# Substitutions in a nanobody against a DUF4332 domain

The target is a DUF4332 domain-containing protein from a Candidatus Lokiarchaeota archaeon.

Target sequence: MEIIKYLGDLLAEKLDIKPAAARGLLKLGIMDRFGPFKVLNQLNFNDYKEVIQHEVKNRLELLEISNIEAIIEWLINSLVENQSIITLGEV

Starting nanobody, numbered sequentially along the chain: EVQLVESGGGLVQAGGSLRLSCAASGSIAGITVMGWYRQAPGKQRVVVASITDTGRIDYSNSVKGRFTISRDNAKNTVYLQMNSLKPEDTAVYYCWLETLDQTEYWGQGTQVTVSS

Predicted structure:
């Protein structure tokens, strides 16, 4: 939950779209990989990384976004830098 | 304003079939997911089936093999074919959809009652 808000807000700035739509893209990526019934607190760092690298990338391609590789790399770096927030949020 | 209109509910005997439909009326852009939830008396509303704009379909375990979801993108309409109905399928069935900005829209619900 908290990591989706954080990455989504960053993605919204990169794409110049509303924060809610950017969080929606991340959630759609999760849904594309795991379905709509996956409990988000069961996702680990590798799950988020895989979703960003594959399912979110596919969604950006469908939207015909430029510089997709750079955006994906930026999201991954942001995820790595903030993975302790994911762990702390579980306490 | 967007309105979801469900139809097709009713009373049916166990083993029977019903087909629900739900049309989205109004101006809606960016529908990403459509589907069905149900709520039995005294219980929480739970997901039954969903279908994404890319065609990914997901079912709850309790309905797999018996229910089939489909959508008509031109009409913004989602369908739920319910076969081999059981008394435990008795619930109010809600159509729902979600747009890219995570706005959810819900129908008013249609009653499905399965008698033993």
């Amino acid at each position: 939950m908290e990591i989706i808000k954080y990455l989504g807000d960053l993605l919204a700035e990169k794409l110049d779209i509303k924060p809610a739509a950017a969080r929606g893209l991340l959630k759609l990526g999760i849904m594309d990989r795991f379905g709509p019934f996956k409990v988000l607190n069961q996702l680990n760092f590798n799950d988020y990384k895989e979703v960003i690298q594959h399912e979110v990338k596919n969604r950006l391609e469908l939207l015909e976004i430029s510089n997709i590789e750079a955006i994906i790399e930026w999201l991954i770096n942001s995820l790595v830098e903030n993975q302790s927030i994911i762990t702390l949020g579980e306490v | 304003e967007v309105q979801l209109v469900e139809s097709g509910g009713g009373l049916v005997q166990a083993g029977g079939s019903l087909r629900l439909s739900c049309a989205a009326s109004g101006s809606i852009a960016g529908i990403t997911v459509m589907g069905w939830y149900r709520q039995a008396p005294g219980k929480q509303r739970v997901v039954v089936a969903s279908i994404t704009d890319t065609g990914r379909i997901d079912y709850s375990n309790s309905v797999k093999g018996r229910f089939t979801i489909s959508r008509d993108n031109a009409k913004n309409t989602v369908y739920l074919q319910m076969n081999s109905l059981k008394p435990e399928d008795t619930a109010v069935y809600y159509c729902w959809l979600e747009t890219l900005d995570q706005t959810e829209y819900w129908g008013q619900g249609t009653q499905v009652t399965v008698s033993s």

Every structure and outcome here is a computational prediction of the binding interface, not a measurement.

## 1. What happens with Arg56→Asp and Leu100→Val?

Predicted binding is weaker, so the starting nanobody remains the template, the best design so far. Its CDR2 residue Arg56 hydrogen-bonds to the backbone of the target's Met31 and Asp32, while Leu100 in CDR3 rests against the target's Ala21 and Leu25. The variant cannot be placed reliably. Aspartate may be repelled by Asp32, and valine may be too short.

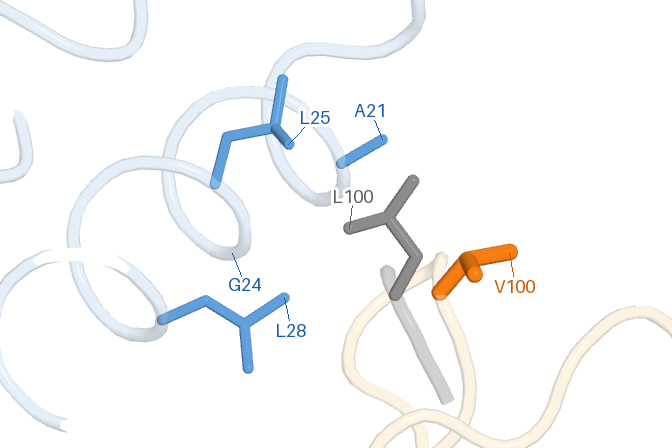
Leu100→Val, overlaid on the template's pose near Ala21, Gly24, Leu25 and Leu28, with the old side chain gray, the new one orange and target residues blue. Throughout, dashed lines are the polar contacts of just the one model drawn; the description keeps to bonds found in a majority of the models.

## 2. How does Leu100→His fare?

It comes out behind in the prediction, again without a dependable pose. Histidine's polar ring probably suits the target's nonpolar Ala21 and Leu25 less well than leucine does.

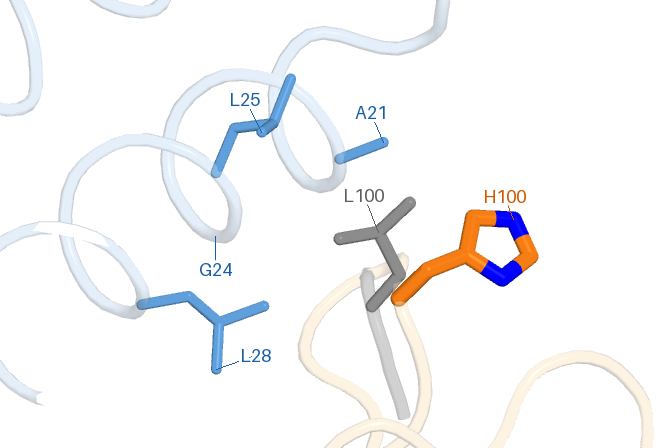
Leu100→His near the target's Ala21, Gly24, Leu25 and Leu28.

## 3. What does Thr52→Leu do in CDR2?

It is predicted to boost binding and becomes the template. Threonine only grazes the target's Met31 and Arg59, whereas leucine settles against Met31, a natural partner for a greasy side chain. The nanobody's Ser50 also gains contact with the target's Phe37, although Arg56 loses its bond to the Met31 backbone.

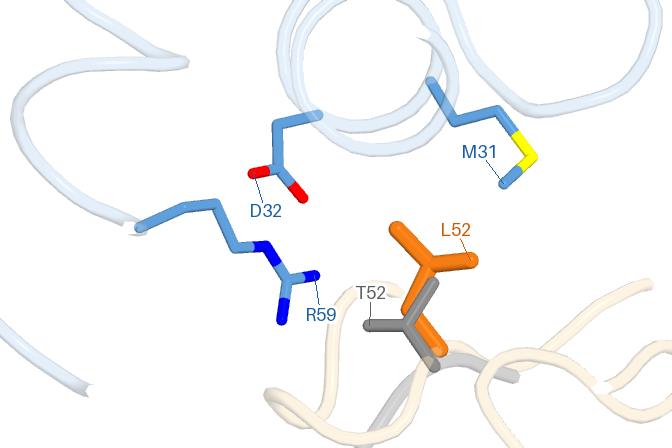
Thr52→Leu beside the target's Met31, Asp32 and Arg59.

## 4. What follows from Arg56→Lys with Gln102→Met?

This variant is predicted to bind more weakly. Lysine keeps the charge but loses arginine's hydrogen bond to the backbone of the target's Asp32. In CDR3, methionine retains glutamine's contacts with the target's Arg23, Gly24 and Lys27 and adds Met1. The lost bond may outweigh the added contact, though neither substitution is tested alone.

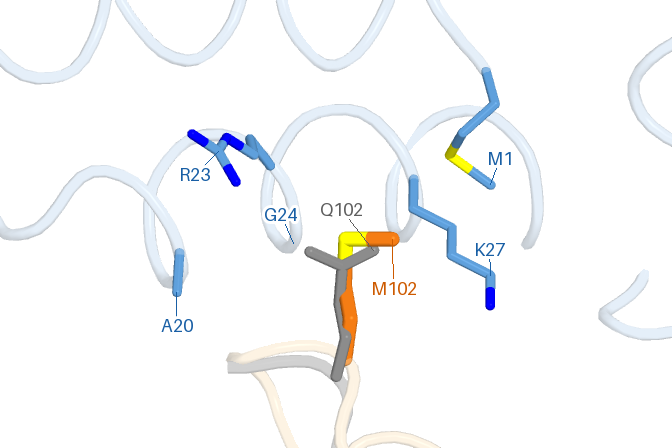
Gln102→Met among the target's Met1, Ala20, Arg23, Gly24 and Lys27.

## 5. How does CDR2 respond to Thr54→Tyr and Asp58→Leu?

Predicted binding is much weaker. In the template, Thr54 sits at the fringe of the target's Asp32 and Arg59, and Asp58 lies against its Pro36 and Phe37. The variant has no reliable pose to inspect. Tyrosine may crowd its site, or position 58 may need polarity despite its nonpolar neighbors.

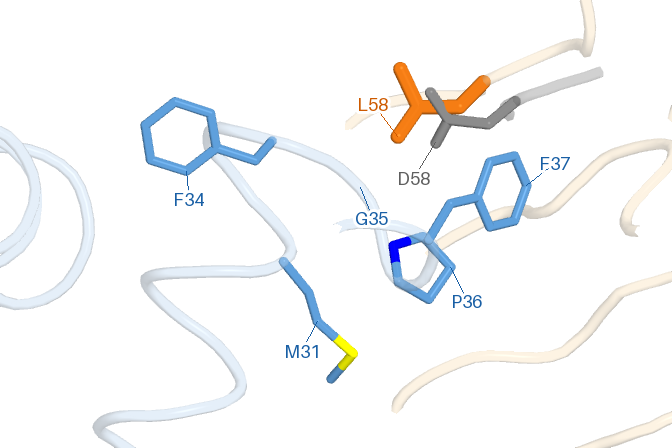
Asp58→Leu near the target's Met31 and its Phe34 to Phe37 stretch.

## 6. What about Thr54→Ile with Arg56→Lys?

Predicted binding is essentially unchanged, and the template stays. Isoleucine, like threonine, only skims the target's Asp32 and Arg59, now brushing Leu62 too. Lysine touches Asp32 without arginine's backbone bond, so that bond appears dispensable in this combination.

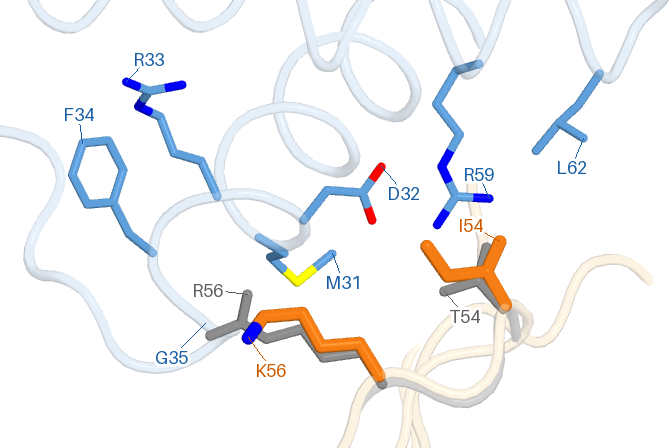
Arg56→Lys and Thr54→Ile near the target's Met31 to Gly35, Arg59 and Leu62.

## 7. Where do Val33→Ile and Asp101→Glu lead?

The pair comes out ahead in the prediction and is carried forward. In CDR1, isoleucine keeps valine's contact with the target's Pro36. In CDR3, aspartate hardly reaches the target's Ala20 and Ala21, but glutamate, one carbon longer, rests on Ala21 and forms a salt bridge with Lys18. That reach is a plausible explanation, though isoleucine may contribute too.

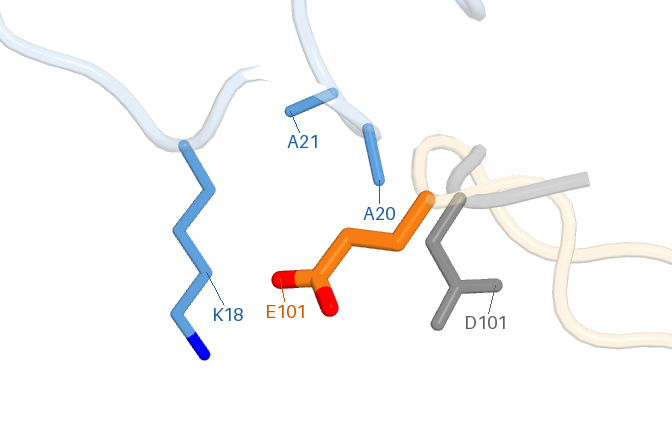
Asp101→Glu beside the target's Lys18, Ala20 and Ala21.

## 8. What difference does Leu52→Ile make?

It is predicted to diminish binding. Isoleucine loses leucine's contact with the target's Met31 and only brushes Asp32 and Arg59. The nanobody's Thr54 and Arg56 gain hydrogen bonds, yet these do not compensate. Like threonine, isoleucine branches next to the backbone, a shape that seems poorly suited to reaching Met31.

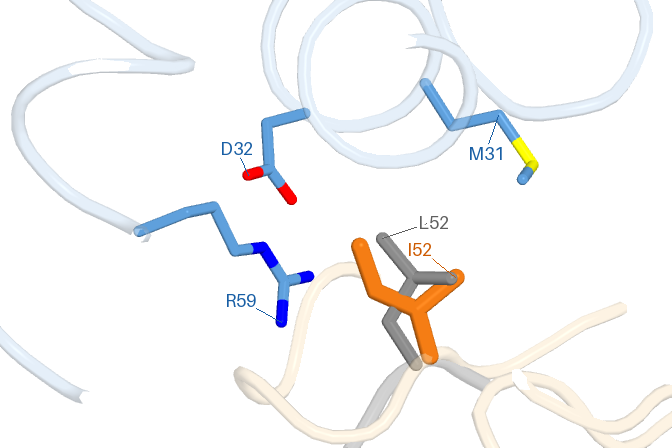
Leu52→Ile beside the target's Met31, Asp32 and Arg59.

## 9. What comes of Asp58→Glu and Gln102→Asn?

Predicted binding is weaker. Glutamate stays against the target's Pro36 and Phe37 and adds a hydrogen bond to the Phe37 backbone. The shorter asparagine, however, gives up glutamine's bond to the target's Ala20 backbone and its close fit against Arg23 and Gly24. This retreat from the helix is the likelier cost.

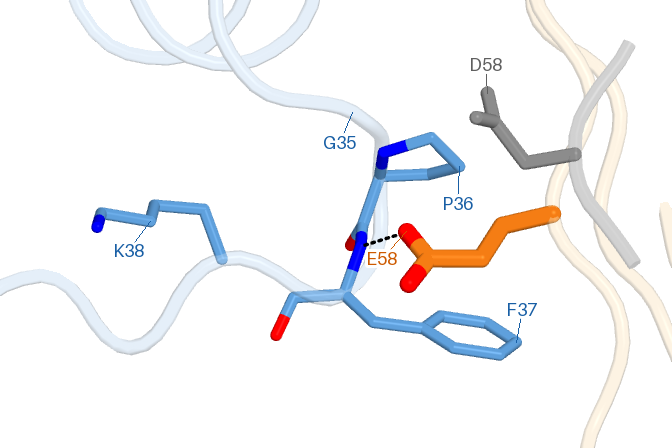
Asp58→Glu beside the target's Gly35, Pro36, Phe37 and Lys38.

## 10. What is the effect of Tyr59→Ser?

The prediction hardly moves, and the template is kept. Either side chain at this CDR2 position makes only glancing contact with the target's Phe37, so the ring probably contributes little to the interface.

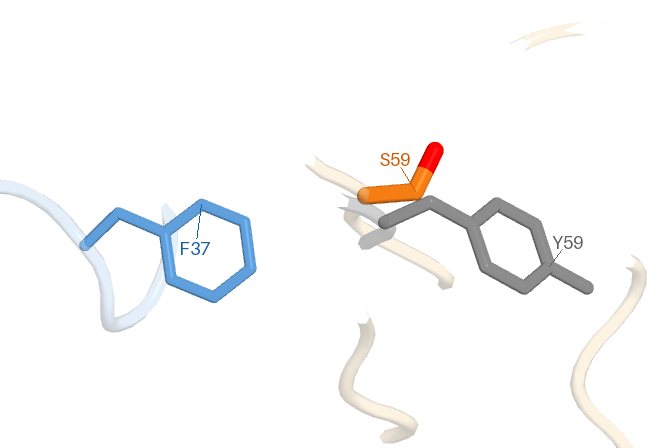
Tyr59→Ser near the target's Phe37.

## 11. What if Asp53→Glu accompanies Glu101→Asp?

The variant falls far behind in the prediction. At position 53 in CDR2, glutamate preserves the salt bridge to the target's Arg59. Aspartate at 101 loses both the bridge to the target's Lys18 and the contact with Ala21. Those losses may matter, but the longer side chain at 53 could also strain the fit.

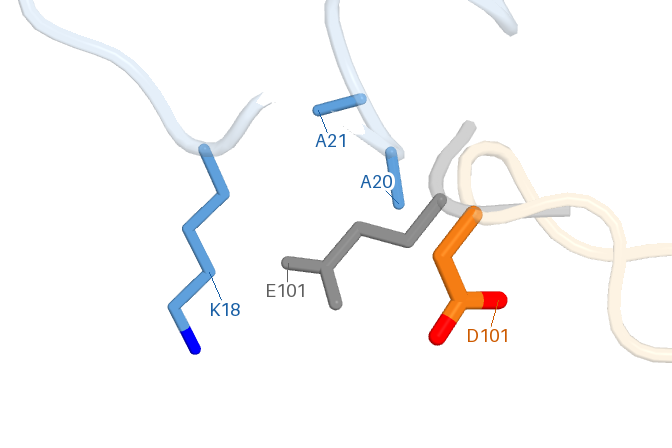
Glu101→Asp beside the target's Lys18, Ala20 and Ala21.

## 12. How do Ser50→Leu and Leu100→Ile perform?

Predicted binding is stronger, and this variant becomes the template. In CDR2, serine touches the target's Phe37, while leucine covers Pro36 as well. Isoleucine at 100 keeps the target's Ala21, Gly24 and Leu25 and adds Leu28. Nearby, the nanobody's Ile33 shifts from Pro36 to Met31, Leu52 gains Pro36, and Thr54 hydrogen-bonds to Asp32. Fuller burial of nonpolar surface probably helps, with the credit unresolved between the two sites.

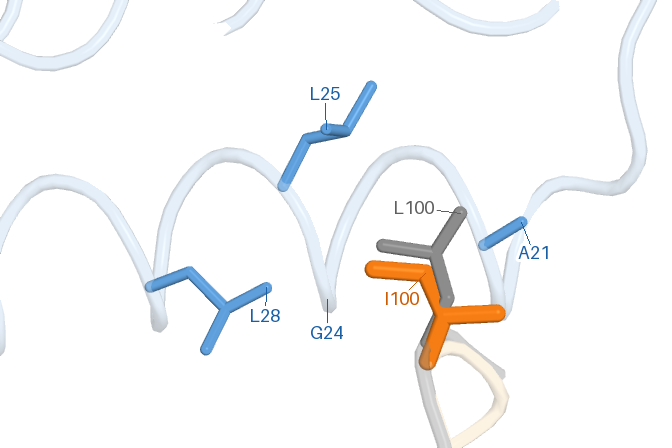
Leu100→Ile against the target's Ala21, Gly24, Leu25 and Leu28.

## 13. What do Ile100→Leu and Gln102→Met do together?

They come out about level in the prediction and are not adopted. Leucine lets go of the target's Leu28, which the nanobody's Ile33 picks up. Methionine loses glutamine's bond to the target's Ala20 backbone but lies along Arg23, Gly24 and Lys27. Gains and losses may simply cancel.

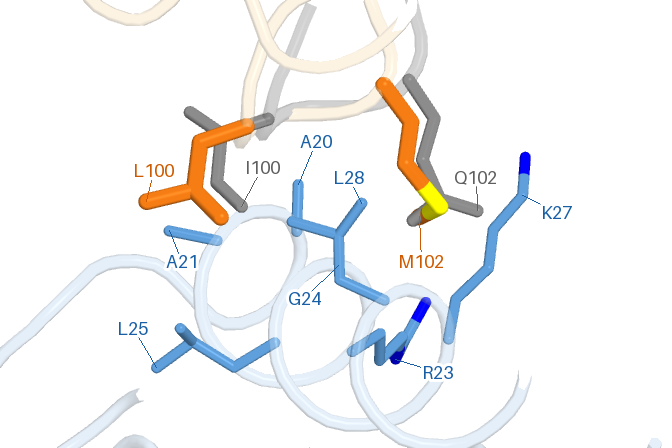
Ile100→Leu and Gln102→Met along the target helix from Ala20 to Leu28.

## 14. How does Asp58→Asn with Glu101→Asp compare?

It is predicted to bind more weakly. Asparagine reproduces aspartate's contacts with the target's Gly35, Pro36 and Phe37, including the Phe37 backbone bond. Aspartate at 101 again loses the salt bridge to the target's Lys18 and draws back from Ala20 and Ala21. The visible loss is at 101, but removing the charge at 58 could matter too.

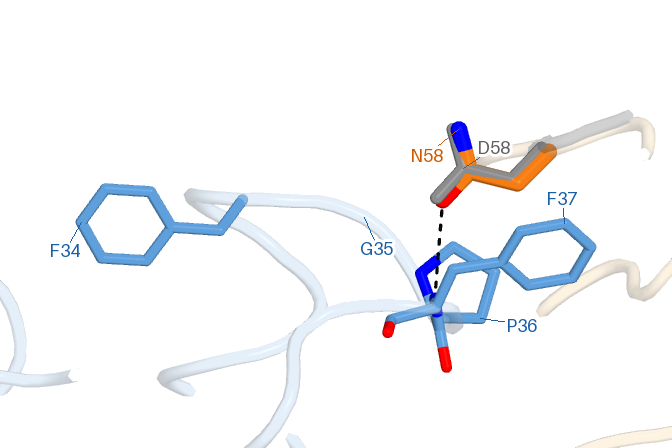
Asp58→Asn beside the target's Phe34, Gly35, Pro36 and Phe37.

## 15. And Thr54→Asn with Glu101→Asp?

Predicted binding stays about the same, so the template stands. Asparagine keeps threonine's hydrogen bond to the target's Asp32. Aspartate at 101 lacks the Lys18 bridge but here stays against Ala20. The bridge therefore seems not to be essential, and the partner substitutions may share the blame in variants 11 and 14.

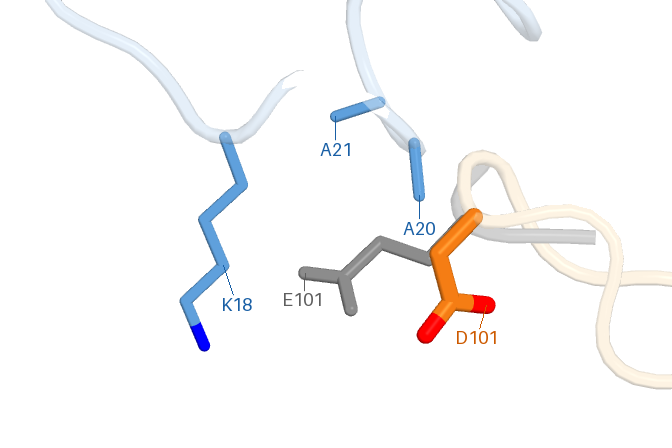
Glu101→Asp near the target's Lys18, Ala20 and Ala21.

## 16. What results from Arg56→Phe and Asp58→Ile?

This variant is predicted to bind far more weakly, and its position on the target is uncertain. The template's Arg56 hydrogen-bonds to the backbone of the target's Asp32, Arg33 and Phe34, and Asp58 to that of Phe37. Neither nonpolar side chain can make such bonds, which may leave this stretch of backbone without partners.

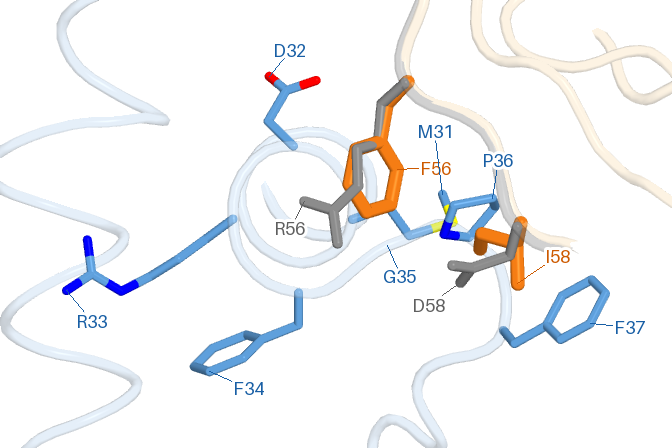
Arg56→Phe and Asp58→Ile, overlaid on the template's pose along the target's Met31 to Phe37.

## 17. What do Asp53→Leu and Ile57→Arg bring?

They are predicted to diminish binding sharply. Leucine cannot replace aspartate's salt bridge to the target's Arg59 and finds no lasting contact. At 57, also in CDR2, arginine merely brushes the target's Pro36, as isoleucine does. The nanobody's Ile33 loses Met31, and Asp58 loses Gly35 and its Phe37 backbone bond. The missing bridge is the likeliest cause, though it is not isolated.

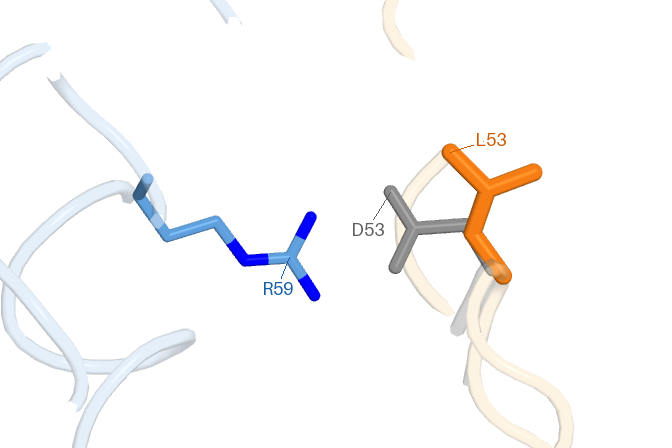
Asp53→Leu beside the target's Arg59.

## 18. How do Leu52→Tyr and Ile57→Gln turn out?

They come out behind in the prediction. Tyrosine keeps leucine's contact with the target's Met31 but not Pro36, and glutamine makes no steady contact. The nanobody's Leu50 loses Phe37, while Thr54 and Arg56 lose their bonds to Asp32 and the Arg33 backbone, respectively. The bulky ring may be displacing CDR2.

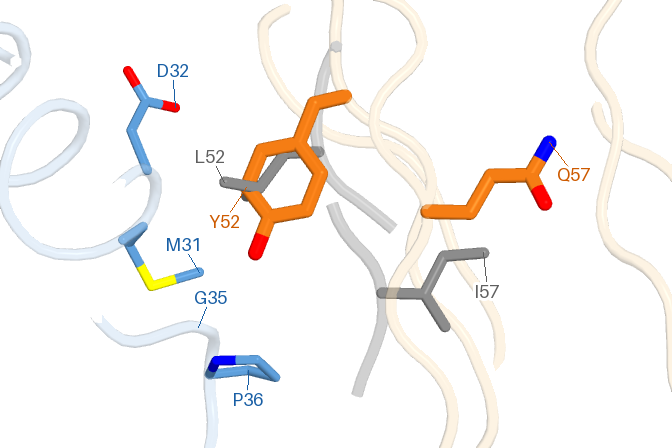
Leu52→Tyr and Ile57→Gln near the target's Met31, Asp32, Gly35 and Pro36.

## Which design leads, and what does this target want?

Variant 12 is the overall best, carrying Val33→Ile, Ser50→Leu, Thr52→Leu, Leu100→Ile and Asp101→Glu. It is predicted to bind far more tightly than the starting nanobody, with a confidently modelled interface.

Final nanobody: EVQLVESGGGLVQAGGSLRLSCAASGSIAGITIMGWYRQAPGKQRVVVALILDTGRIDYSNSVKGRFTISRDNAKNTVYLQMNSLKPEDTAVYYCWLETIEQTEYWGQGTQVTVSS

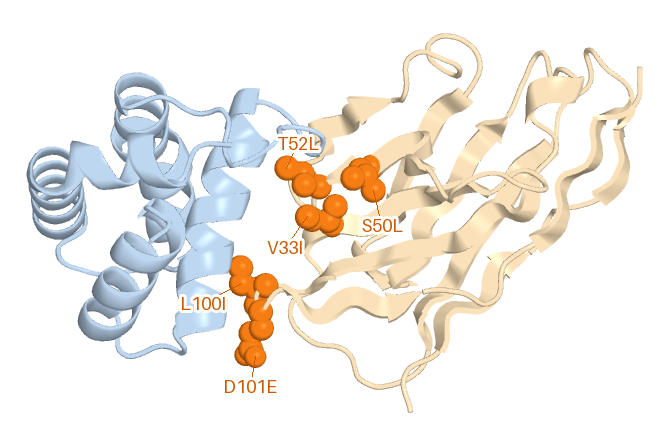
The final complex, with the target pale blue, the nanobody pale orange and side chains that differ from the start as orange spheres.

The predictions favor aliphatic side chains over the target's nonpolar patches. The nanobody's Ile33, framework Val47, Leu50 and Leu52 together cover Met31, Pro36 and Phe37, with leucine clearly preferred to threonine or isoleucine at 52. Isoleucine or leucine at 100 suits the helix face around Ala21 and Leu25.

Around these patches, the predictions favor polar partners. Asp53 pairs with the target's Arg59, while Arg56 and Asp58 bond to the backbone between Asp32 and Phe37. In CDR3, Glu98 pairs with Lys27, Glu101 reaches Lys18, though that bridge seems less critical, and Gln102 bonds to the Ala20 backbone. Position 59 tolerates serine, and 54 appears to accept modestly sized alternatives.

The clearest thing to avoid is histidine at 100 or isoleucine at 52. On the evidence of paired substitutions, the predictions also disfavor nonpolar residues at 53, 56 and 58, tyrosine at 52 or 54, and a shortened side chain at 102.